A minibinder and its variants against a dithiol-disulfide isomerase

The target is a dithiol-disulfide isomerase from Lactobacillaceae, and the chain considered here may be one domain of the protein. The site combines an exposed strand with the loops and helices around it.

Target sequence: MLELYLFINPIGTSCFNSEQNILRLAEVLKDQLKFRFIPFINLETISSMMVENSLPLNNLNLRNLLFQKAYQASLDYKAALFQGKKRGREFLLNLQQEIFENNISYCDQLVQQIAITSHLDWEMFTNDRRSNFTANSFRQDLQMAAEMKVHSYPTIVIYNLEGIDCGVSLTECNSYQLLEDLCNGKLNDLLINQDNSKNQNIPHLHTL

Starting sequence of the 66-residue binder: PLSEPDREAIAREEAPKHKKPITFAEVVAAMRDLREEFAATGEAVSVDLQGMELTLVFLPGSPSRR

This is the structural model for those sequences.
Amino acid sequence: MLELYLFINPIGTSCFNSEQNILRLAEVLKDQLKFRFIPFINLETISSMMVENSLPLNNLNLRNLLFQKAYQASLDYKAALFQGKKRGREFLLNLQQEIFENNISYCDQLVQQIAITSHLDWEMFTNDRRSNFTANSFRQDLQMAAEMKVHSYPTIVIYNLEGIDCGVSLTECNSYQLLEDLCNGKLNDLLINQDNSKNQNIPHLHTL
Amino acid sequence: PLSEPDREAIAREEAPKHKKPITFAEVVAAMRDLREEFAATGEAVSVDLQGMELTLVFLPGSPSRR
């Protein structure tokens, strides 16, 4: 069974395509794929947000504002996930659509609208988003990103690929077809076929 | 060295009009090379394929499982 981790910024503009590609891949692979979307923040992700918004990289006040919004969005996404993976994904996707299509700032009023539209229990969500359990869950995600050497978003990390005894990480992979080809067994077939070709030439190993 | 606005302008304006997508064959070739380097060094290894970074990484929480 493949294990796939997509590292994201919940309010980063470049994550939506990768999220859609993973959801499509999951429909194709079904029980052969287990996946998670993992929020994370570091100095590079804030710089990426500055670039995405055409903001000057040396503006410390704007960097701090974007950090606070990304941090809260990450906690809110983790809180939504406590009500189920499907509902948490609906919260994430609905949030991204509202921010990017309608140019709406991340604020508590928006979060409440998205939570209700995404079929979340609002009282449970409000308690969870402030809880130490949610903060600890996000800290574990940050530790996972560091351990997997993830430095930017979006990044896909895949484990248990046939013939590969390590993780395969793809940063800025925008091709659904490339992702499906990696995950459908074609990679192992090509690696095996070349190794077999190298071993076939004993009768043709002349000194010329 | 390029200024910040120049780097942003180059990144946005240099989108190739006839850029070919990264092929699966190119990824397989890169994977083969990275596997040899990963086995030799025991460290995470990366290559850039036209803006996509491909990296071989350890299992989570266990670098001894290289």

All the structures and binding outcomes described here come from computation rather than measurement. In the starting design, the binder's second strand, from Met52 to Val57, pairs through backbone hydrogen bonds with target Gly167, Ser169 and Thr171. Its second helix, which carries Phe24, Met31 and Phe38, lies against the target's strand region and a helical stretch running from Leu178 to Gln194. The designs form a ranked series, each differing by one substitution from the current lead, meaning the best design so far. At first this is the starting design.

The first design, Lys19→Arg in a binder loop, is predicted to be tolerated, with no clear change in binding. Neither lysine nor arginine keeps a steady contact with the target, and the positive charge is conserved. The binder is modelled in a different pose, which the contacts at this position do not explain. The starting design remains the current lead.

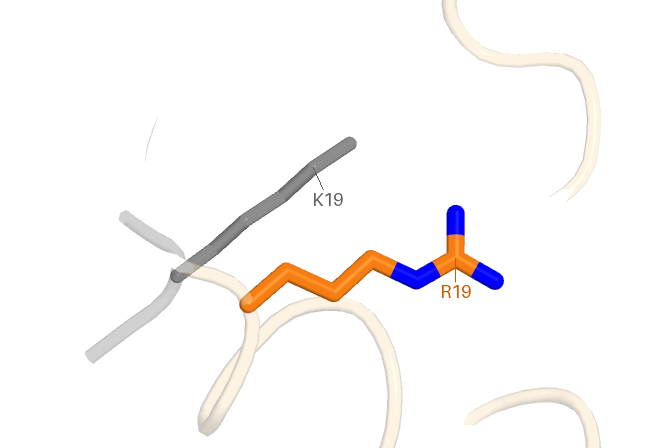
Binder Lys19→Arg, with no target residue near enough to draw; close-ups show the old side chain in gray, the new one in orange and target residues in blue. Throughout, dashed lines are the polar contacts of just the one model drawn; the description keeps to bonds found in a majority of the models.

Phe38→Met, in the binder's second helix, is predicted to be severely damaging. The phenylalanine rests against target Cys166, just before the paired strand, whereas the methionine variant cannot be placed on the target with confidence. Both residues are hydrophobic, so the position probably depends on the broad, rigid face of the ring, which a flexible chain cannot supply. Phe38 stays.

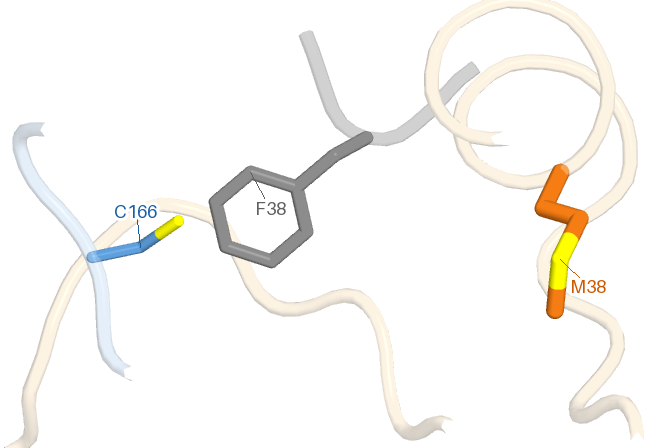
Binder Phe38→Met beside target Cys166, with the variant laid onto the earlier design's pose.

With Glu8→Arg, in the first helix, the design is about as likely to bind as the current lead, by the model. Neither side chain engages the target consistently, which may be why reversing the charge matters so little. Elsewhere, binder Arg32 loses its hydrogen bond to target Gln194 without evident cost. The substitution is not carried forward.

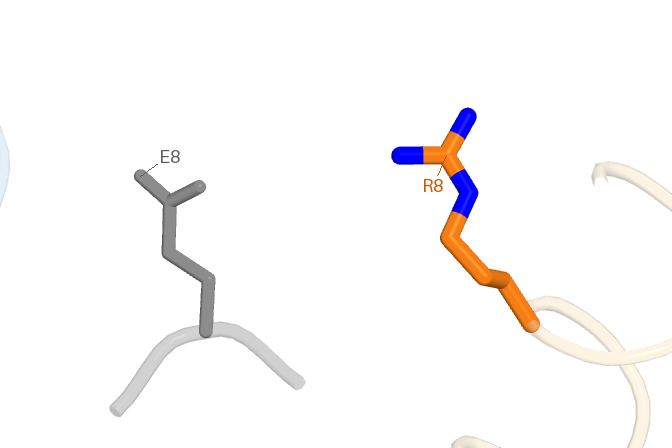
Binder Glu8→Arg, with the old binder laid onto the new pose and no target residue within drawing range.

Met31→Gln, in the second helix, is predicted to diminish binding. Methionine sits against the nonpolar side chains of target Val168 and Leu187. Glutamine instead forms hydrogen bonds to the backbone of target Gly163 and Asp165, and the binder adopts a different pose. These polar contacts apparently fail to repay the loss of hydrophobic packing, and methionine is retained.

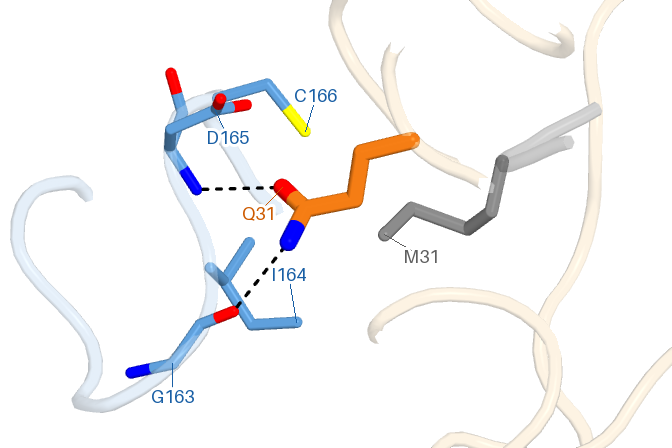
Binder Met31→Gln with target Gly163, Ile164, Asp165 and Cys166, the old binder laid onto the new pose.

In the second strand, Glu53→Gln is predicted to be tolerated. The glutamate hydrogen-bonds to target His151 and pairs its backbone with Thr171, while the glutamine only grazes Thr171 and Glu172. As the pose shifts, binder Met52 loses much of its packing, but binder Ala44 meets target Lys149, Leu54 meets Cys173, and Thr55 takes up backbone pairing with Thr171. Gains and losses seem to balance, and the current lead is unchanged.

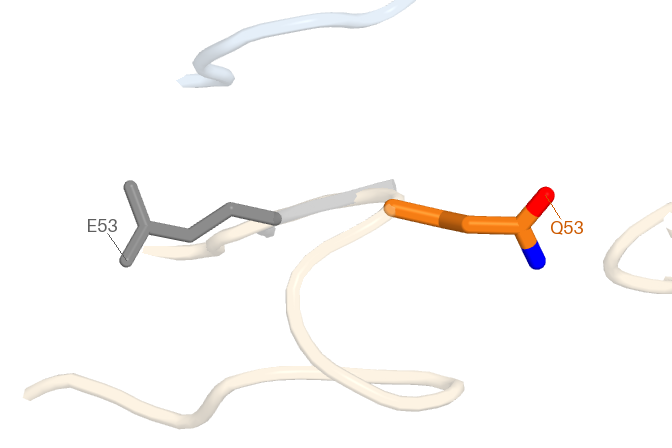
Binder Glu53→Gln, with the old binder laid onto the new pose and no target residue close enough to show.

Arg32→His, in the second helix, leaves predicted binding essentially level. Arginine lies along target Gln194 and hydrogen-bonds to it. Histidine touches target Leu191, Gln194 and Lys198 and finds a hydrogen bond to Asp195. This largely polar margin of the site appears to offer alternative partners of similar value. The current lead keeps its arginine.

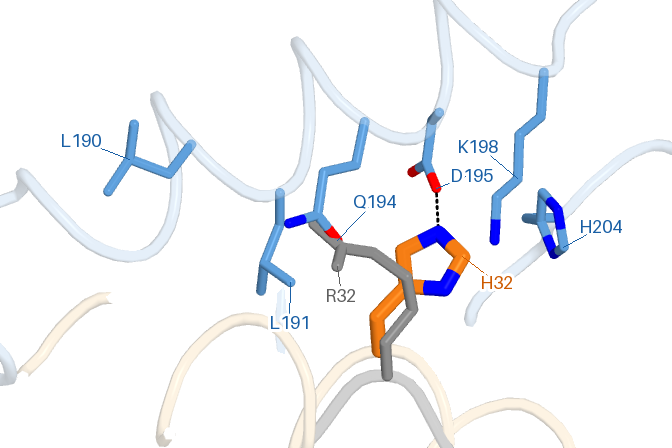
Binder Arg32→His among target Leu191, Gln194, Asp195 and Lys198.

The design carrying Met31→Lys is far less likely to bind, by the model. Where methionine fits against target Val168 and Leu187, lysine yields no reliable arrangement of the complex. Burying a charge among nonpolar groups is costly, because it must shed water and receives little in return. Taken with the glutamine variant, this suggests that position 31 needs a hydrophobic side chain, and Met31 again stays.

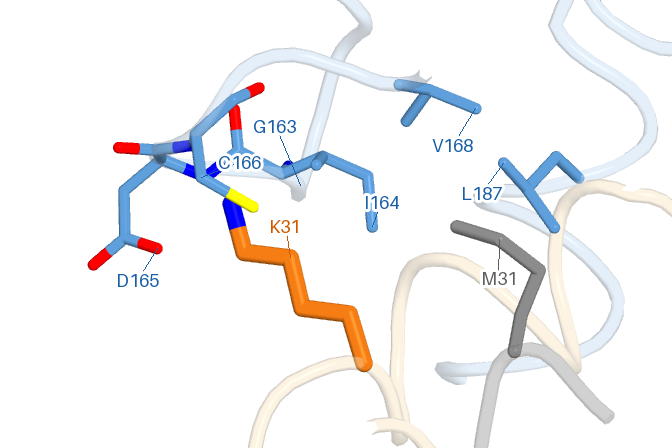
Binder Met31→Lys near target Cys166, Val168 and Leu187, with the variant laid onto the earlier design's pose.

Arg35→Ala, one turn further along the second helix, is predicted to be damaging. The arginine leans on target Leu191, but alanine holds no lasting contact, and the pose shifts. Although arginine is usually thought of as a charge, its long side chain also provides a packing surface, and that reach is probably what alanine lacks. Arg35 is kept.

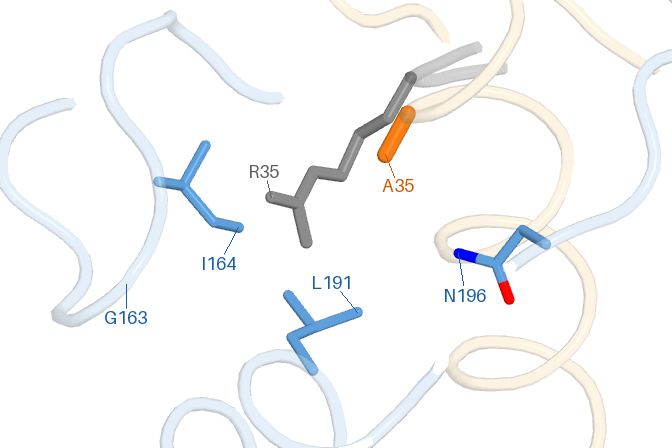
Binder Arg35→Ala with target Gly163, Ile164, Leu191 and Asn196.

Phe24→Lys, early in the same helix, makes the design less likely to bind, by the model. The ring nestles among target Leu178, Asp181, Leu182, Lys186, Leu187 and Leu190. Lysine still reaches Leu187 and Leu190 and forms a salt bridge with Asp181, but the binder moves, and its Met31 comes away from target Val168 and Leu187. Neither the salt bridge nor new packing by binder Val28 and Ala44 seems to make up for a well-filled hydrophobic patch. The substitution is set aside.

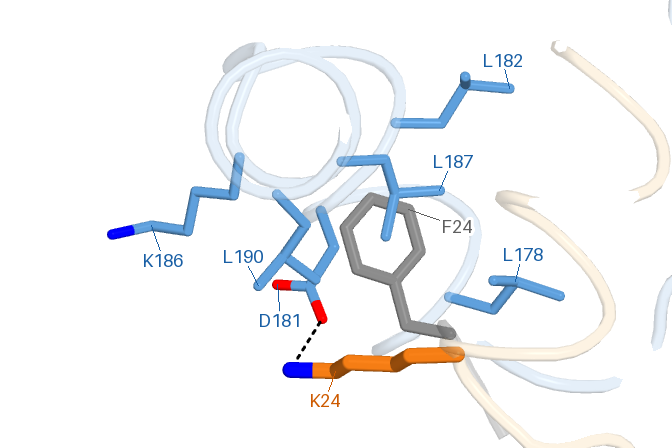
Binder Phe24→Lys among target Leu178, Asp181, Leu182, Lys186, Leu187 and Leu190.

Pro16→Arg, in the first helix, is predicted to boost binding greatly. Proline has no steady partner on the target, whereas arginine forms salt bridges with target Glu52 and Glu172. The pose shifts and more of the helix engages, with binder Pro5 settling against target Leu43 and Glu44, and binder Asp6 hydrogen-bonding to Ser47. Charge complementarity is a likely cause. Removing a proline, which cannot donate a backbone hydrogen bond, may also steady the helix, and this design does not separate the two effects. It becomes the current lead.

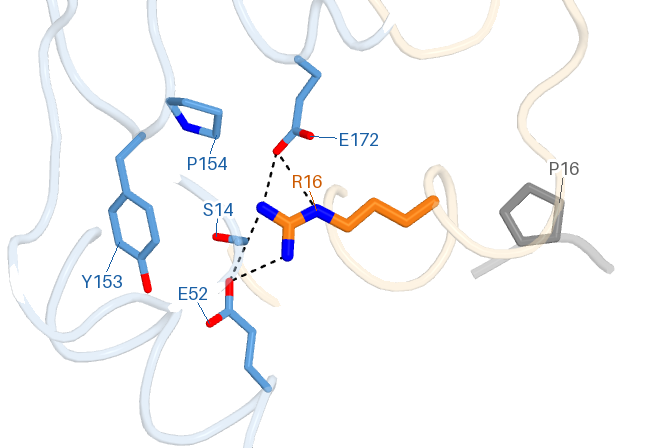
Binder Pro16→Arg with target Ser14, Glu52, Tyr153, Pro154 and Glu172, the old binder laid onto the new pose.

On this background, Met52→Ser in the second strand is predicted to diminish binding sharply. Methionine spans target Leu170, Glu172, Cys173 and Leu178, where the target's strand meets a helix. The short, polar serine reaches only Cys173. In the shifted pose, binder Phe58 and Ser62 gain contacts, but the first helix loses contacts with target Glu44 and Ser152. Met52 thus appears both to fill a hydrophobic recess and to help position the rest of the binder, and it is retained.

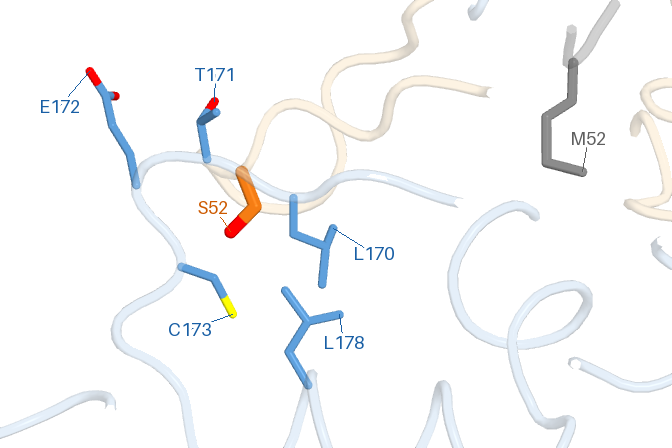
Binder Met52→Ser with target Leu170, Thr171, Glu172, Cys173 and Leu178, the old binder laid onto the new pose.

Lys19→Arg, now made in the presence of Arg16, is predicted to be tolerated. In the current lead, the lysine donates a hydrogen bond to the backbone of target Glu172, while arginine merely brushes Glu172 and Asn174. Binder Ala9 gains contact with target Val51, and binder Arg12 loses its packing against Glu172. The lysine's hydrogen bond seems dispensable, but the exchange brings no advantage and is not adopted.

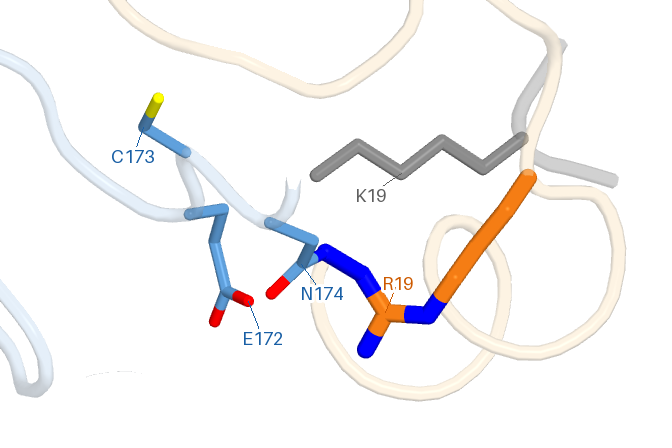
Binder Lys19→Arg beside target Glu172, Cys173 and Asn174.

Phe58→Pro, in the loop after the second strand, is predicted to be advantageous. The phenylalanine's backbone hydrogen-bonds to target Tyr159, which proline scarcely touches, so the local contacts do not explain the gain. Next door, however, binder Leu59 now lies against target Asp165 and Cys166, and contact with target Ile164 passes from binder Met31 to Arg35. Proline restricts the backbone and may hold the loop in a shape that presents Leu59 well. This design, carrying Arg16 and Pro58, becomes the current lead.

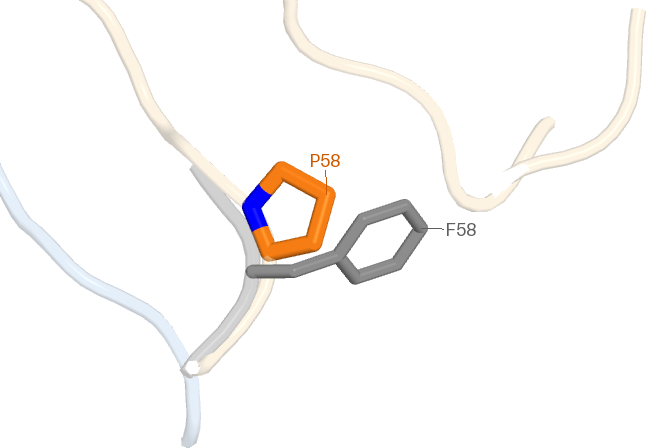
Binder Phe58→Pro, with no target residue near enough to draw.

With Arg32→Val, in the second helix, the design is neither clearly more nor less likely to bind, by the model. Here the arginine hydrogen-bonds to the backbone of target Leu190 and rests on Leu191 and Gln194, whereas valine contacts Gln194 and Lys198. Binder Arg35 gains a salt bridge with target Asp195 and hands the Ile164 contact back to Met31. As with histidine, the position looks permissive. The current lead stands.

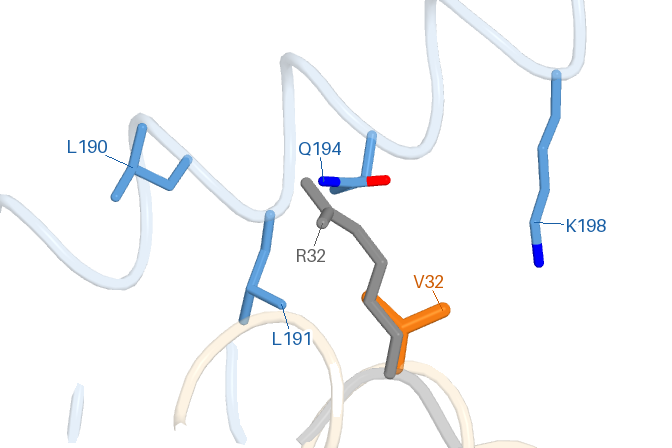
Binder Arg32→Val with target Leu190, Leu191, Gln194 and Lys198.

Lys19→Arg, made with both Arg16 and Pro58 in place, is predicted to be neutral. This time arginine preserves the hydrogen bond to the backbone of target Glu172 and also lies against that residue, while binder Ala9 loses touch with target Ser48. The two basic residues appear interchangeable in each background examined, and lysine stays.

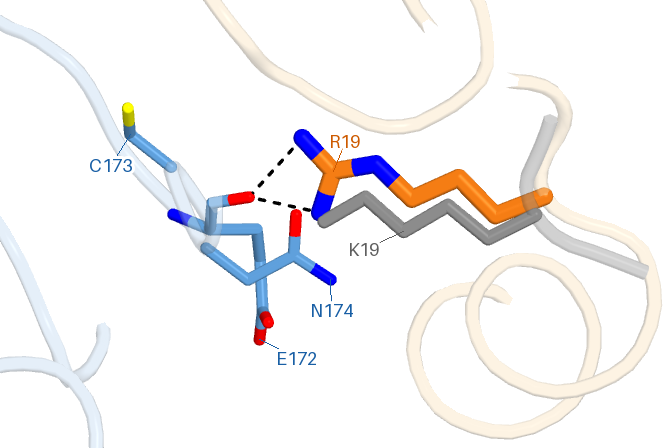
Binder Lys19→Arg with target Glu172, Cys173 and Asn174.

Val28→Leu, in the second helix, is predicted to be tolerated. Either side chain rests on target Leu190, so the extra carbon finds no new partner. Nearby, binder Arg32 loses contact with target Leu191, and binder Arg35 with Ile164. Valine seems large enough for this spot, and the substitution is not carried forward.

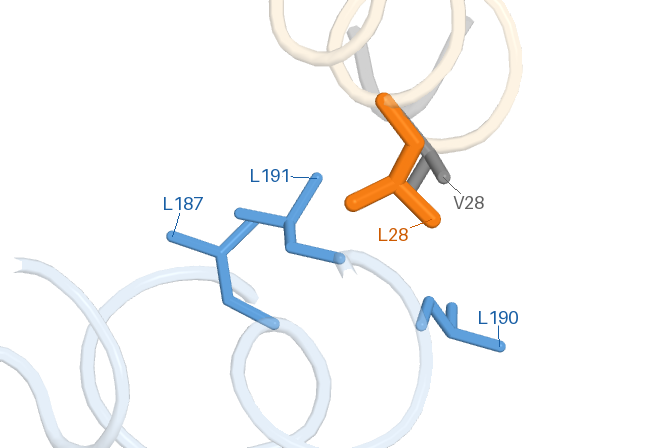
Binder Val28→Leu beside target Leu187, Leu190 and Leu191.

The best design of the series combines Pro16→Arg and Phe58→Pro. By the model, it is far more likely to bind than the starting design, and its interface is predicted with confidence.

Its sequence: PLSEPDREAIAREEARKHKKPITFAEVVAAMRDLREEFAATGEAVSVDLQGMELTLVPLPGSPSRR

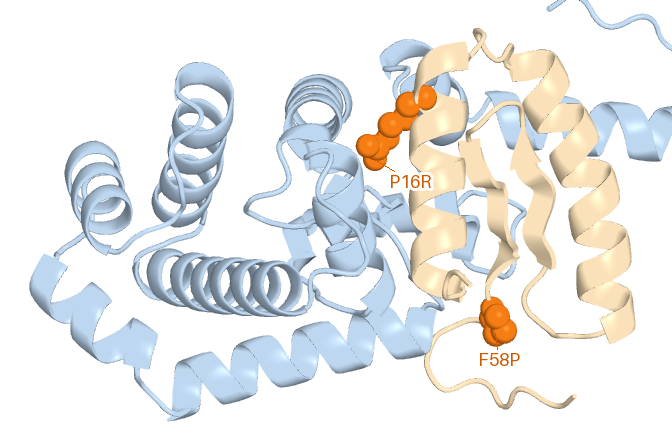
The whole final complex, with the target in pale blue, the binder in pale orange and the side chains that differ from the start as orange spheres.

Against this target, the predictions favor a binder strand paired with target Gly167 to Thr171 and supported by large hydrophobic side chains. On the binder, these are Phe24 in the leucine-rich helical patch, Met31 against Val168 and Leu187, an aromatic ring at position 38 against Cys166, and Met52 between Leu170 and Leu178. They also favor a long side chain at binder position 35 to reach target Leu191, arginine at position 16 to meet target Glu52 and Glu172, and proline at position 58, probably for the shape it gives the loop.

Binder positions 19, 28 and 32 accept the alternatives tried. So do positions 8 and 53, although these are varied only before Arg16 is introduced. The predictions argue against polar or charged residues at positions 24, 31 and 52, even where a new hydrogen bond or salt bridge forms, and against trading the ring at 38 for a flexible chain, cutting back the side chain at 35 or leaving proline at 16.